Biochemist: The target is a bacterial transcription regulator with an HTH domain: MQSLNINQTITAWSSIAKNVFVPHTEEEYEYLVNILDSLIDRVGEDETHPLASLMEVIGALIENYENKYIPELL

The starting antibody Fv, numbered sequentially along each chain, is: VH: EVQLVESGGGLVKPGGSLRLSCAASGFDFSRNTMSWVRQTPEKRLEWVATISAVGGRTYFPDSVQGRFTISRDNAKNSLYLQMNSLRAEDTAVYYCARGIPYIPRGPFQSWGQGTTVTVSS VL: DIVMTQTPLSLSVTPGQPASISCKSSQSLRRGSRKSHLNWYLQKPGQSPQLLIYLASYRASGVPDRFSGSGSGTDFTLKISRVEAEDVGVYYCLQTFRRPPTFGGGTKVEIK

This is the structural model for those sequences.
């Protein structure tokens, strides 16, 4: 069994973390919403787009915040 | 390319049960939130159920809560709707529908052709 | 539940002329900077509904550019710049903002 190798992720994390994070404030949440909106403009419905997986991650972070703090949303 | 094929509709008496199936192809089923939407004889569209991609969360309107169950088998690319205690107002064409995978609270993107359920004495 | 009201209930259009359909929600479909979660569908005779517009103004894949959506908050409009014979059917709006998602009552479009 090989050990988990996360060295590439560790090396890249400081660059990624500015735009991919768990939001704890309304300002942080709104920032992620703006990122998703910009990605939708580029990706639309194209599931094969290289950025589709990023949209999926950002979308999950947004939904988690909304489910916790804005329960009236769908 | 994307295909959703519903089956299992039919005529059933009030109080009866029916199980609908939806066979999915042409996309990564396991990454998609899936829903059932029905169209009444008056042509009104009504949301019936939603299940998360992993299957851990399910949602229903009050009109069917406690009577209907939604499930999925990601290995078989299949979605199911178990309908119990059927009433005349459940008469409709039932559509299987796919959400846009990475847009939260997005539309029902793709729909099947529907399967007809008639609840009548 | 959010009530979606469509007007007109039916529309008879000369081919090549514009058409406009209104959808109004009983509550705002917008929060902060988020896009309005209002979607438009066409159900052609004998077919299942097909997505035309999502998030108020994005055209779905394969939908001709004569279709456009606009509006935010509570007031939304679908426009067809030049109606063609293939555009006949019933148009529905759908809000996916608050549970339960709810449809408008439909607008039937016919050719004169």
């Amino acid at each position: 069994m090989q050990s988990l190798n996360i060295n590439q992720t560790i090396t890249a994390w400081s660059s990624i973390a500015k735009n991919v994070f768990v939001p704890h404030t309304e300002e942080e949440y709104e920032y992620l919403v703006n990122i998703l909106d910009s990605l939708i403009d580029r990706v639309g419905e194209d599931e094969t787009h290289p950025l589709a997986s990023l949209m999926e991650v950002i979308g999950a972070l947004i939904e988690n915040y909304e489910n916790k703090y804005i329960p009236e949303l769908l | 390319e994307v295909q959703l094929v519903e089956s299992g509709g039919g005529l059933v008496k009030p109080g009866g049960s029916l199980r609908l199936s939806c066979a999915a192809s042409g996309f990564d089923f396991s990454r998609n939130t899936m829903s059932w939407v029905r169209q009444t004889p008056e042509k009104r569209l009504e949301w019936v159920a939603t299940i998360s991609a992993v299957g851990g969360r399910t949602y229903f309107p009050d009109s069917v809560q406690g009577r209907f169950t939604i499930s999925r088998d990601n290995a078989k690319n299949s979605l199911y709707l178990q309908m119990n205690s059927l009433r005349a107002e459940d008469t409709a064409v039932y559509y299987c529908a796919r959400g846009i995978p990475y847009i939260p609270r997005g539309p029902f993107q793709s729909w099947g052709q529907g399967t007809t359920v008639t609840v009548s004495s | 539940d959010i009530v979606m009201t469509q007007t007109p209930l039916s529309l008879s259009v000369t081919p090549g002329q514009p058409a406009s359909i209104s959808c109004k929600s009983s509550q705002s479909l917008r929060r902060g900077s988020r896009k309005s979660h209002l979607n438009w569908y066409l159900q052609k005779p004998g077919q299942s509904p097909q997505l035309l517009i999502y998030l108020a103004s994005y055209r779905a894949s394969g939908v001709p550019d004569r279709f456009s959506g606009s509006g935010s908050g509570t007031d939304f409009t679908l426009k067809i710049s030049r109606v063609e014979a293939e555009d006949v059917g019933v148009y529905y709006c759908l809000q996916t903002f608050r549970r339960p998602p709810t449809f408008g009552g439909g607008t039937k479009v016919e050719i004169k």

Structural biologist: All the structures and binding effects we discuss are inferred by computation rather than measured.

Biochemist: What does light L55Q do in CDR-L2?

Structural biologist: Predicted affinity falls, so the starting design remains the template. Light Leu55 grazes target Ile40, while glutamine grazes both Ile40 and Asp37. A polar amide may suit that hydrophobic neighbor less well.

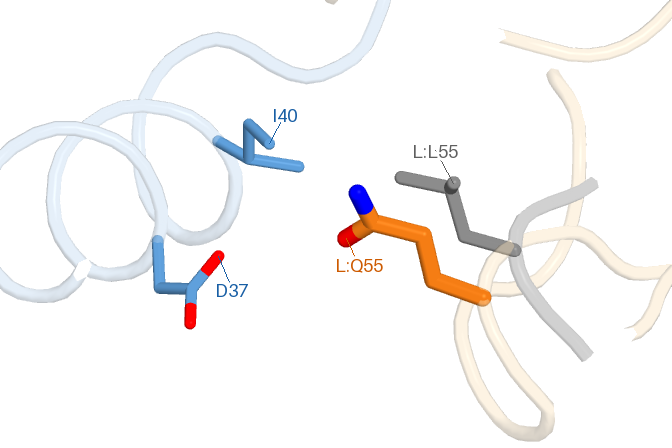
Light L55Q near target Asp37 and Ile40, with the old side chain gray, the new one orange and target residues blue. Throughout, dashed lines are the polar contacts of just the one model drawn; the text counts only contacts that most of the models share.

Biochemist: And heavy Y102W, in CDR-H3?

Structural biologist: It is expected to enhance affinity and becomes the template. Tyrosine packs against target Glu47, Ala52, Met55 and Glu56 and hydrogen-bonds to the Glu45 backbone. Tryptophan keeps that packing, extends it to Leu36, Glu45 and Asp46, and bonds to the Gly44 backbone instead. The larger ring probably fills this partly hydrophobic site better.

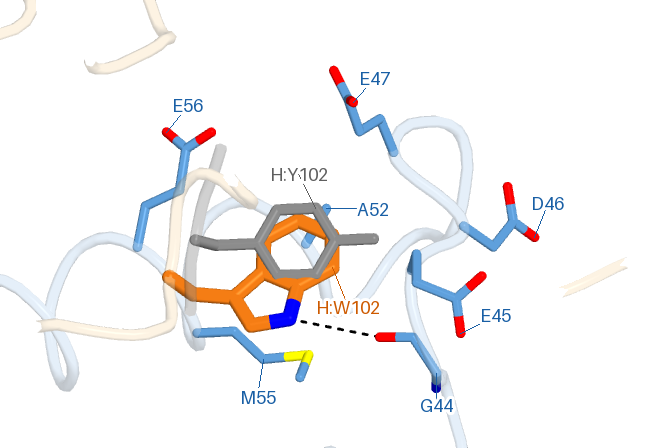
Heavy Y102W with target Gly44 through Glu47, Ala52, Met55 and Glu56.

Biochemist: What about light Y54H, in the framework?

Structural biologist: The calculation strongly disfavors it. Histidine still lies against target Glu45 but lacks tyrosine's hydrogen bond to it, and heavy Trp102 loses target Leu36 and Gly44. The shorter side chain may support the neighboring CDR-H3 less well.

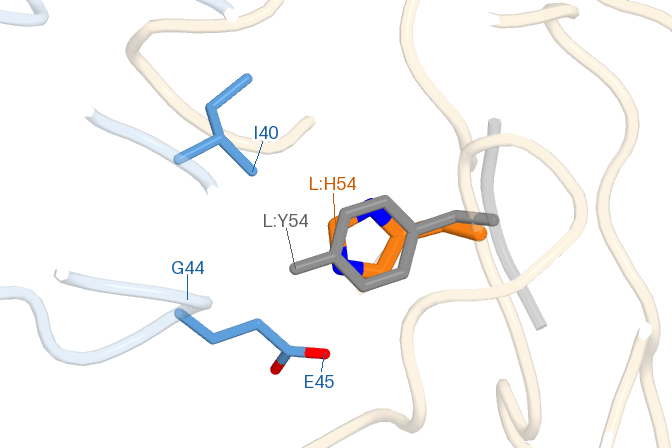
Light Y54H with target Ile40, Gly44 and Glu45.

Biochemist: How does heavy Y59T fare in CDR-H2?

Structural biologist: Predicted affinity is essentially unchanged, and the template stays. Neither side chain makes steady contact with the target.

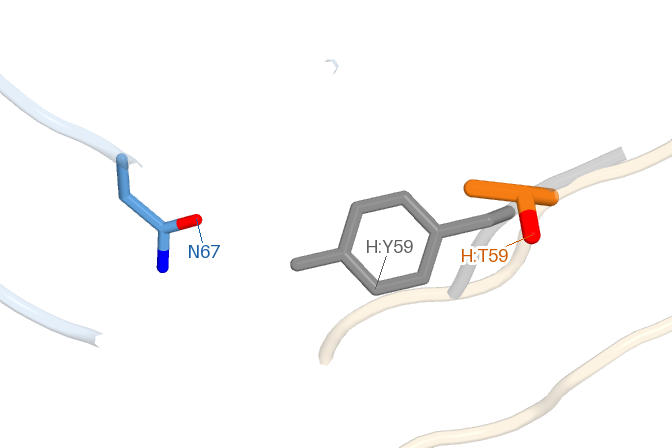
Heavy Y59T with target Asn67.

Biochemist: And heavy I100Y, in CDR-H3?

Structural biologist: That design is inferior by the score. Tyrosine keeps isoleucine's packing on target Glu45 and adds a hydrogen bond, but light Tyr54 loses its own bond to that glutamate, and heavy Trp102 loses target Leu36 and Gly44. The extra bulk may disturb its neighbors.

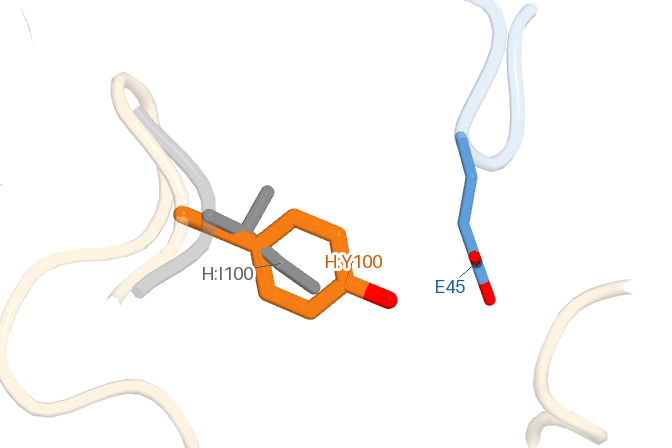
Heavy I100Y with target Glu45.

Biochemist: What happens with heavy R105V, in the same loop?

Structural biologist: Predicted affinity falls sharply. Arginine forms a salt bridge with target Glu66 and rests against Leu73, whereas valine packs only on Leu74. Other contacts rearrange, with heavy Ile103 leaving target Ile40. A long, positive side chain likely helps anchor the loop on this acidic surface.

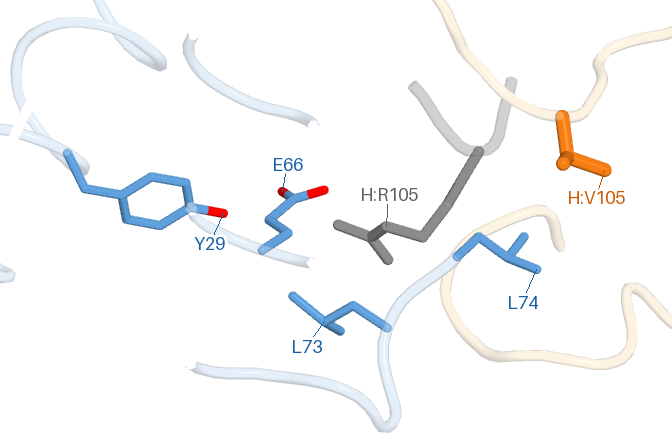
Heavy R105V with target Tyr29, Glu66, Leu73 and Leu74.

Biochemist: What about light Y54L?

Structural biologist: It is predicted to destabilize the complex. Leucine cannot hydrogen-bond to target Glu45 and only brushes it, and salt bridges gained by CDR-L1 apparently don't compensate. Together with histidine, this suggests that tyrosine's reach and hydroxyl are useful here.

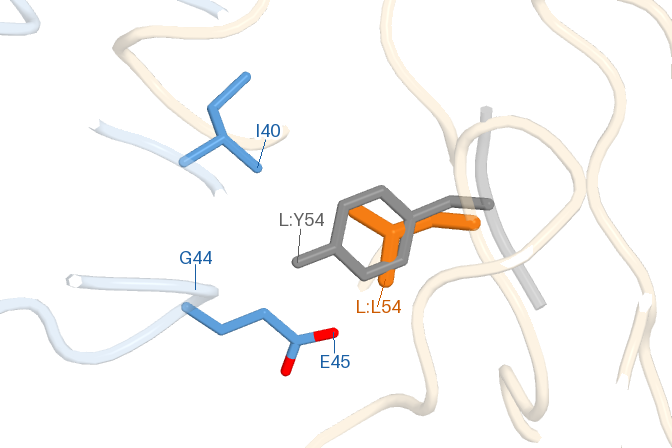
Light Y54L with target Ile40, Gly44 and Glu45.

Biochemist: And light R99Y, in CDR-L3?

Structural biologist: The calculation favors it, making it the new template. Both residues pack against target Leu74 and share a backbone hydrogen bond with Leu73, so local contacts don't explain the gain. An aromatic ring may suit those leucines better, and elsewhere heavy Trp102 gains target Ile40.

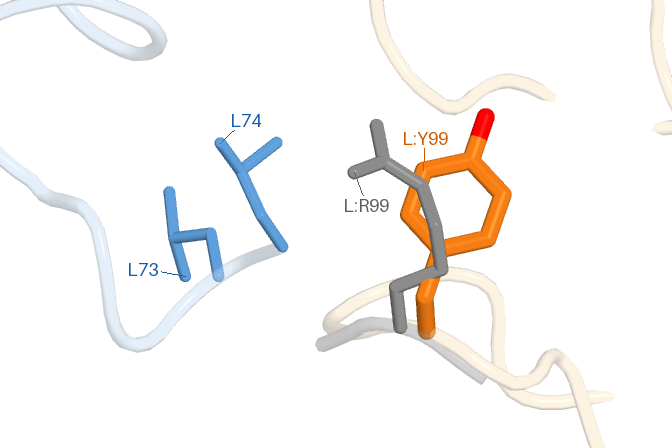
Light R99Y with target Leu73 and Leu74.

Biochemist: What comes of combining heavy I103L and P104G with light Y99P?

Structural biologist: They are expected to reduce affinity. Heavy Leu103 loosens the contact with target Ile40, and heavy Gly104 gives up proline's packing on target Gly59 and Glu63. Light Pro99 touches both leucines but, having no amide hydrogen, may be unable to keep the backbone bond to target Leu73, which disappears. No single mutation can be blamed.

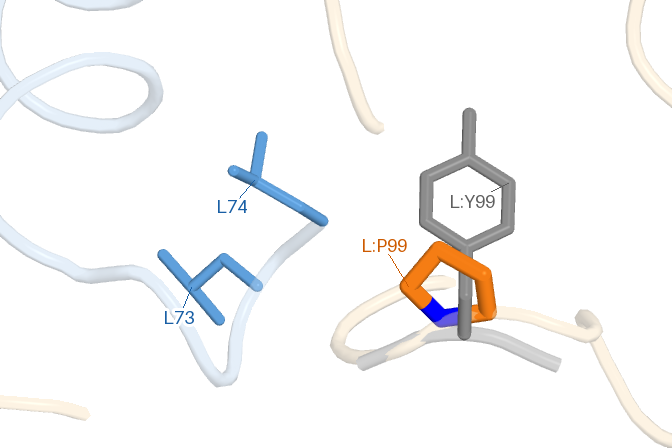
Light Y99P with target Leu73 and Leu74.

Biochemist: How about light S61Y, in CDR-L2?

Structural biologist: The score is about level, so it isn't kept. Both residues hydrogen-bond to target Glu45 through their own backbone, which may explain the tolerance.

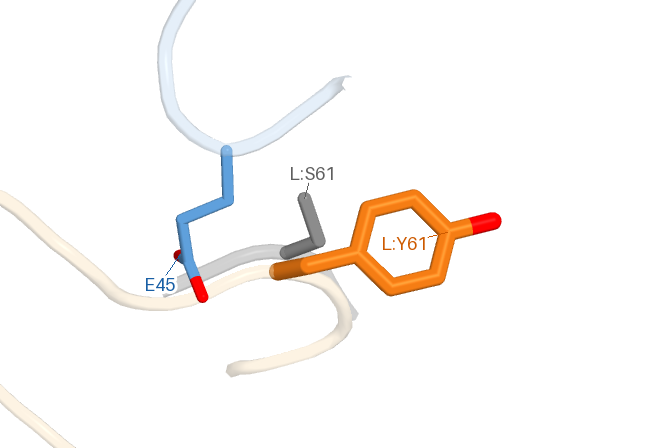
Light S61Y with target Glu45.

Biochemist: And heavy P104Y?

Structural biologist: It is disfavored by the calculation. Tyrosine retains proline's contacts with target Gly59 and Glu63, adds Ile62 and hydrogen-bonds to Glu66. However, heavy Ile100, Pro101 and Trp102 lose target Glu45, Glu47 and Leu36, respectively. Proline's rigidity may shape the loop in a way that outweighs added contacts.

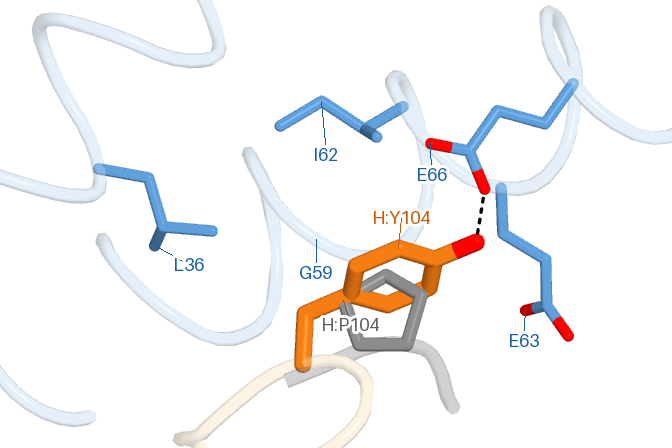
Heavy P104Y with target Leu36, Gly59, Ile62, Glu63 and Glu66.

Biochemist: What does the reversion heavy W102Y do?

Structural biologist: Predicted affinity drops. Tyrosine holds target Glu47, Ala52, Met55 and Glu56, but loses Leu36, Ile40, Glu45, Asp46 and the Gly44 backbone bond. That again points to the value of the larger ring, and tryptophan stays.

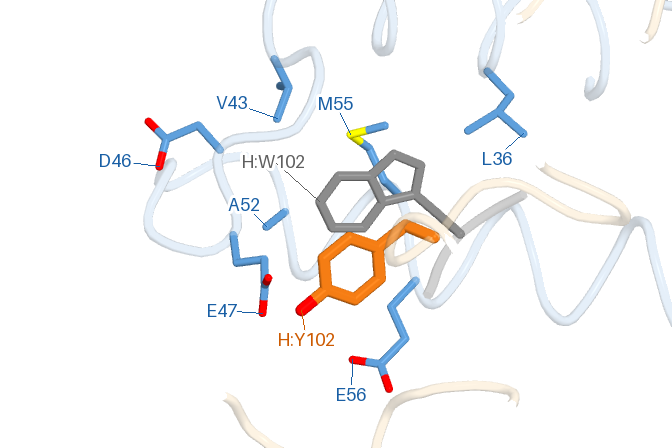
Heavy W102Y with target Leu36, Val43, Asp46, Glu47, Ala52, Met55 and Glu56.

Biochemist: What about light S33A, in CDR-L1?

Structural biologist: Expected affinity hardly moves, and the template stands. Serine hydrogen-bonds to target Glu30 and Asn34, while alanine simply rests against Glu30. Those bonds may be worth little more than bonds to water.

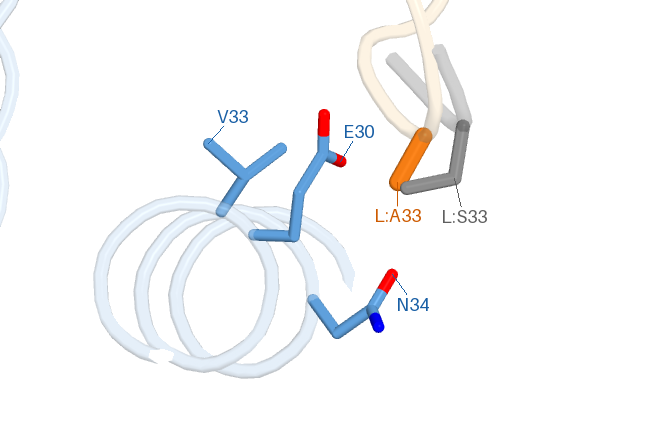
Light S33A with target Glu30, Val33 and Asn34.

Biochemist: And heavy R57H with light Y58W and F97N?

Structural biologist: The calculation is indifferent, so none is adopted. Heavy His57 in CDR-H2 loses a faint contact with target Asn67. Light Trp58 keeps target Ile40 and the hydrogen bond to Asp41, but packs against Asp37 instead of bonding to its backbone. Light Asn97 only skims target Leu73, where phenylalanine packs. Gains and losses could be cancelling.

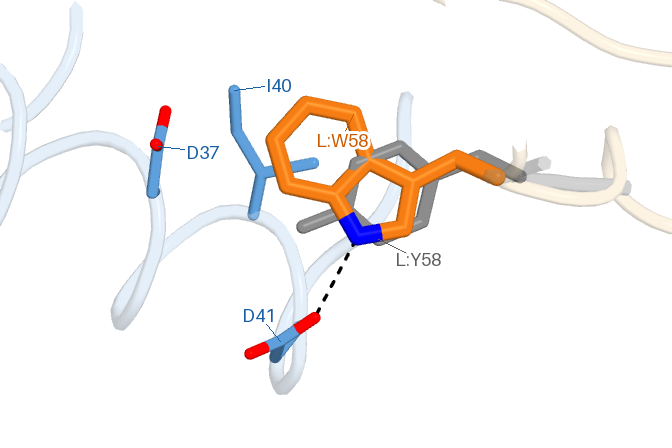
Light Y58W with target Asp37, Ile40 and Asp41.

Biochemist: How does light R34T do in CDR-L1?

Structural biologist: Predicted affinity holds about steady, and arginine stays. Threonine keeps the packing on target Val33 but loses the Tyr29 hydrogen bond and Glu66 salt bridge. Unlike heavy Arg105, this partner of Glu66 appears dispensable.

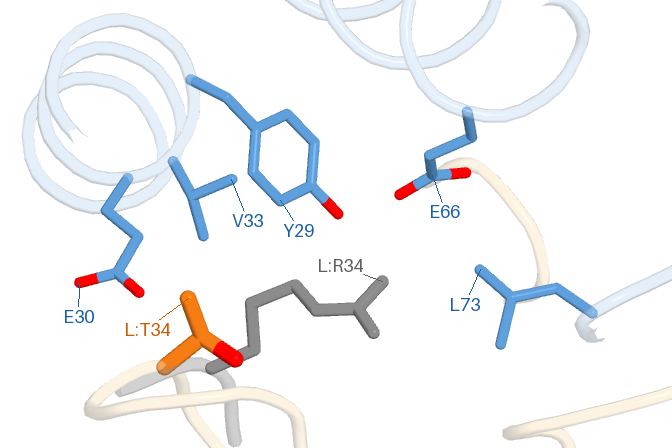
Light R34T with target Tyr29, Glu30, Val33, Glu66 and Leu73.

Biochemist: What about heavy I103V and Q109R with light Y54W?

Structural biologist: They roughly tie with the template by the score and aren't carried forward. In CDR-H3, heavy Val103 has a weaker hold on target Ile40, while heavy Arg109 adds salt bridges to target Glu45 and Glu47. Light Trp54 loses tyrosine's hydrogen bond but spreads over target Ile40, Gly44 and Glu45. Either the broad ring or the new charge might offset the losses.

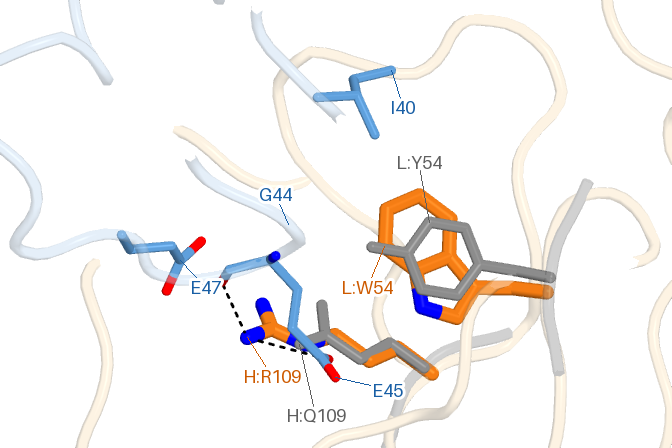
Light Y54W and heavy Q109R with target Ile40, Gly44, Glu45 and Glu47.

Biochemist: And light Y58H, A60V and R98K together?

Structural biologist: They are predicted to stabilize the complex and become the template. In CDR-L2, light His58 drops the hydrogen bonds to target Asp37 and Asp41 and packs on Ile40 and Gly44, while light Val60, like alanine, only grazes target Glu45. In CDR-L3, light Lys98 keeps target Leu73 but loses the Glu72 backbone bond. Meanwhile, light Lys35 bonds to target Asp37 and forms a salt bridge with Asp41, and light Leu55 settles against target Ile40. The smaller histidine may make room for this, but no mutation can be credited alone.

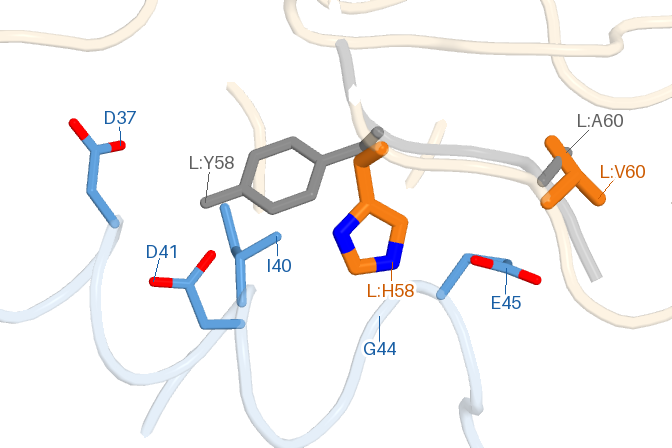
Light Y58H and A60V with target Asp37, Ile40, Asp41, Gly44 and Glu45.

Biochemist: Which design is best overall?

Structural biologist: That one, carrying heavy Y102W and light Y58H, A60V, R98K and R99Y. It is far superior to the start by the score, and its interface is confidently predicted. Its sequence is: VH: EVQLVESGGGLVKPGGSLRLSCAASGFDFSRNTMSWVRQTPEKRLEWVATISAVGGRTYFPDSVQGRFTISRDNAKNSLYLQMNSLRAEDTAVYYCARGIPWIPRGPFQSWGQGTTVTVSS VL: DIVMTQTPLSLSVTPGQPASISCKSSQSLRRGSRKSHLNWYLQKPGQSPQLLIYLASHRVSGVPDRFSGSGSGTDFTLKISRVEAEDVGVYYCLQTFKYPPTFGGGTKVEIK

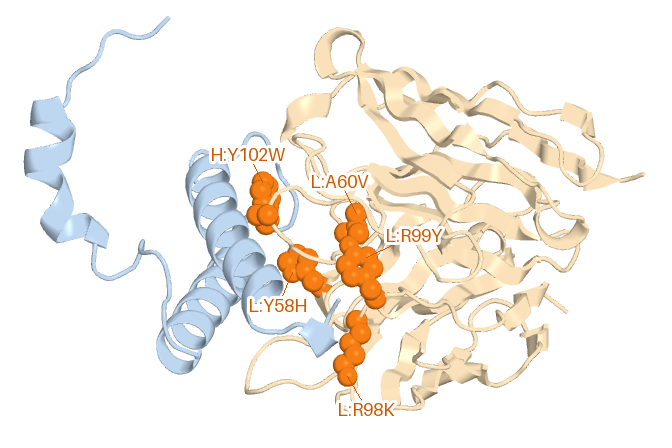
The final complex, with the target pale blue, the binder pale orange and side chains that differ from the start as orange spheres.

Biochemist: So what does this target want from a binder?

Structural biologist: The predictions favor hydrophobic packing surrounded by partners for the target's acidic residues. In the heavy chain, they favor tryptophan at 102, spanning target Leu36, Ile40, Ala52 and Met55, with isoleucine at 100, proline at 104, and arginine at 105 facing target Glu66.

In the light chain, they favor tyrosine at 54 against target Glu45, leucine at 55 beside target Ile40, and tyrosine at 99 against target Leu74. His58, Val60 and Lys98 are supported only as a set. Heavy 59 and light 33, 34 and 61 appear more tolerant.

The calculations argue against shrinking heavy 102 or light 54, replacing heavy Arg105 with a small hydrophobic residue, making light 55 polar, and putting tyrosine at heavy 100 or 104, where new contacts come at the expense of their neighbors' contacts.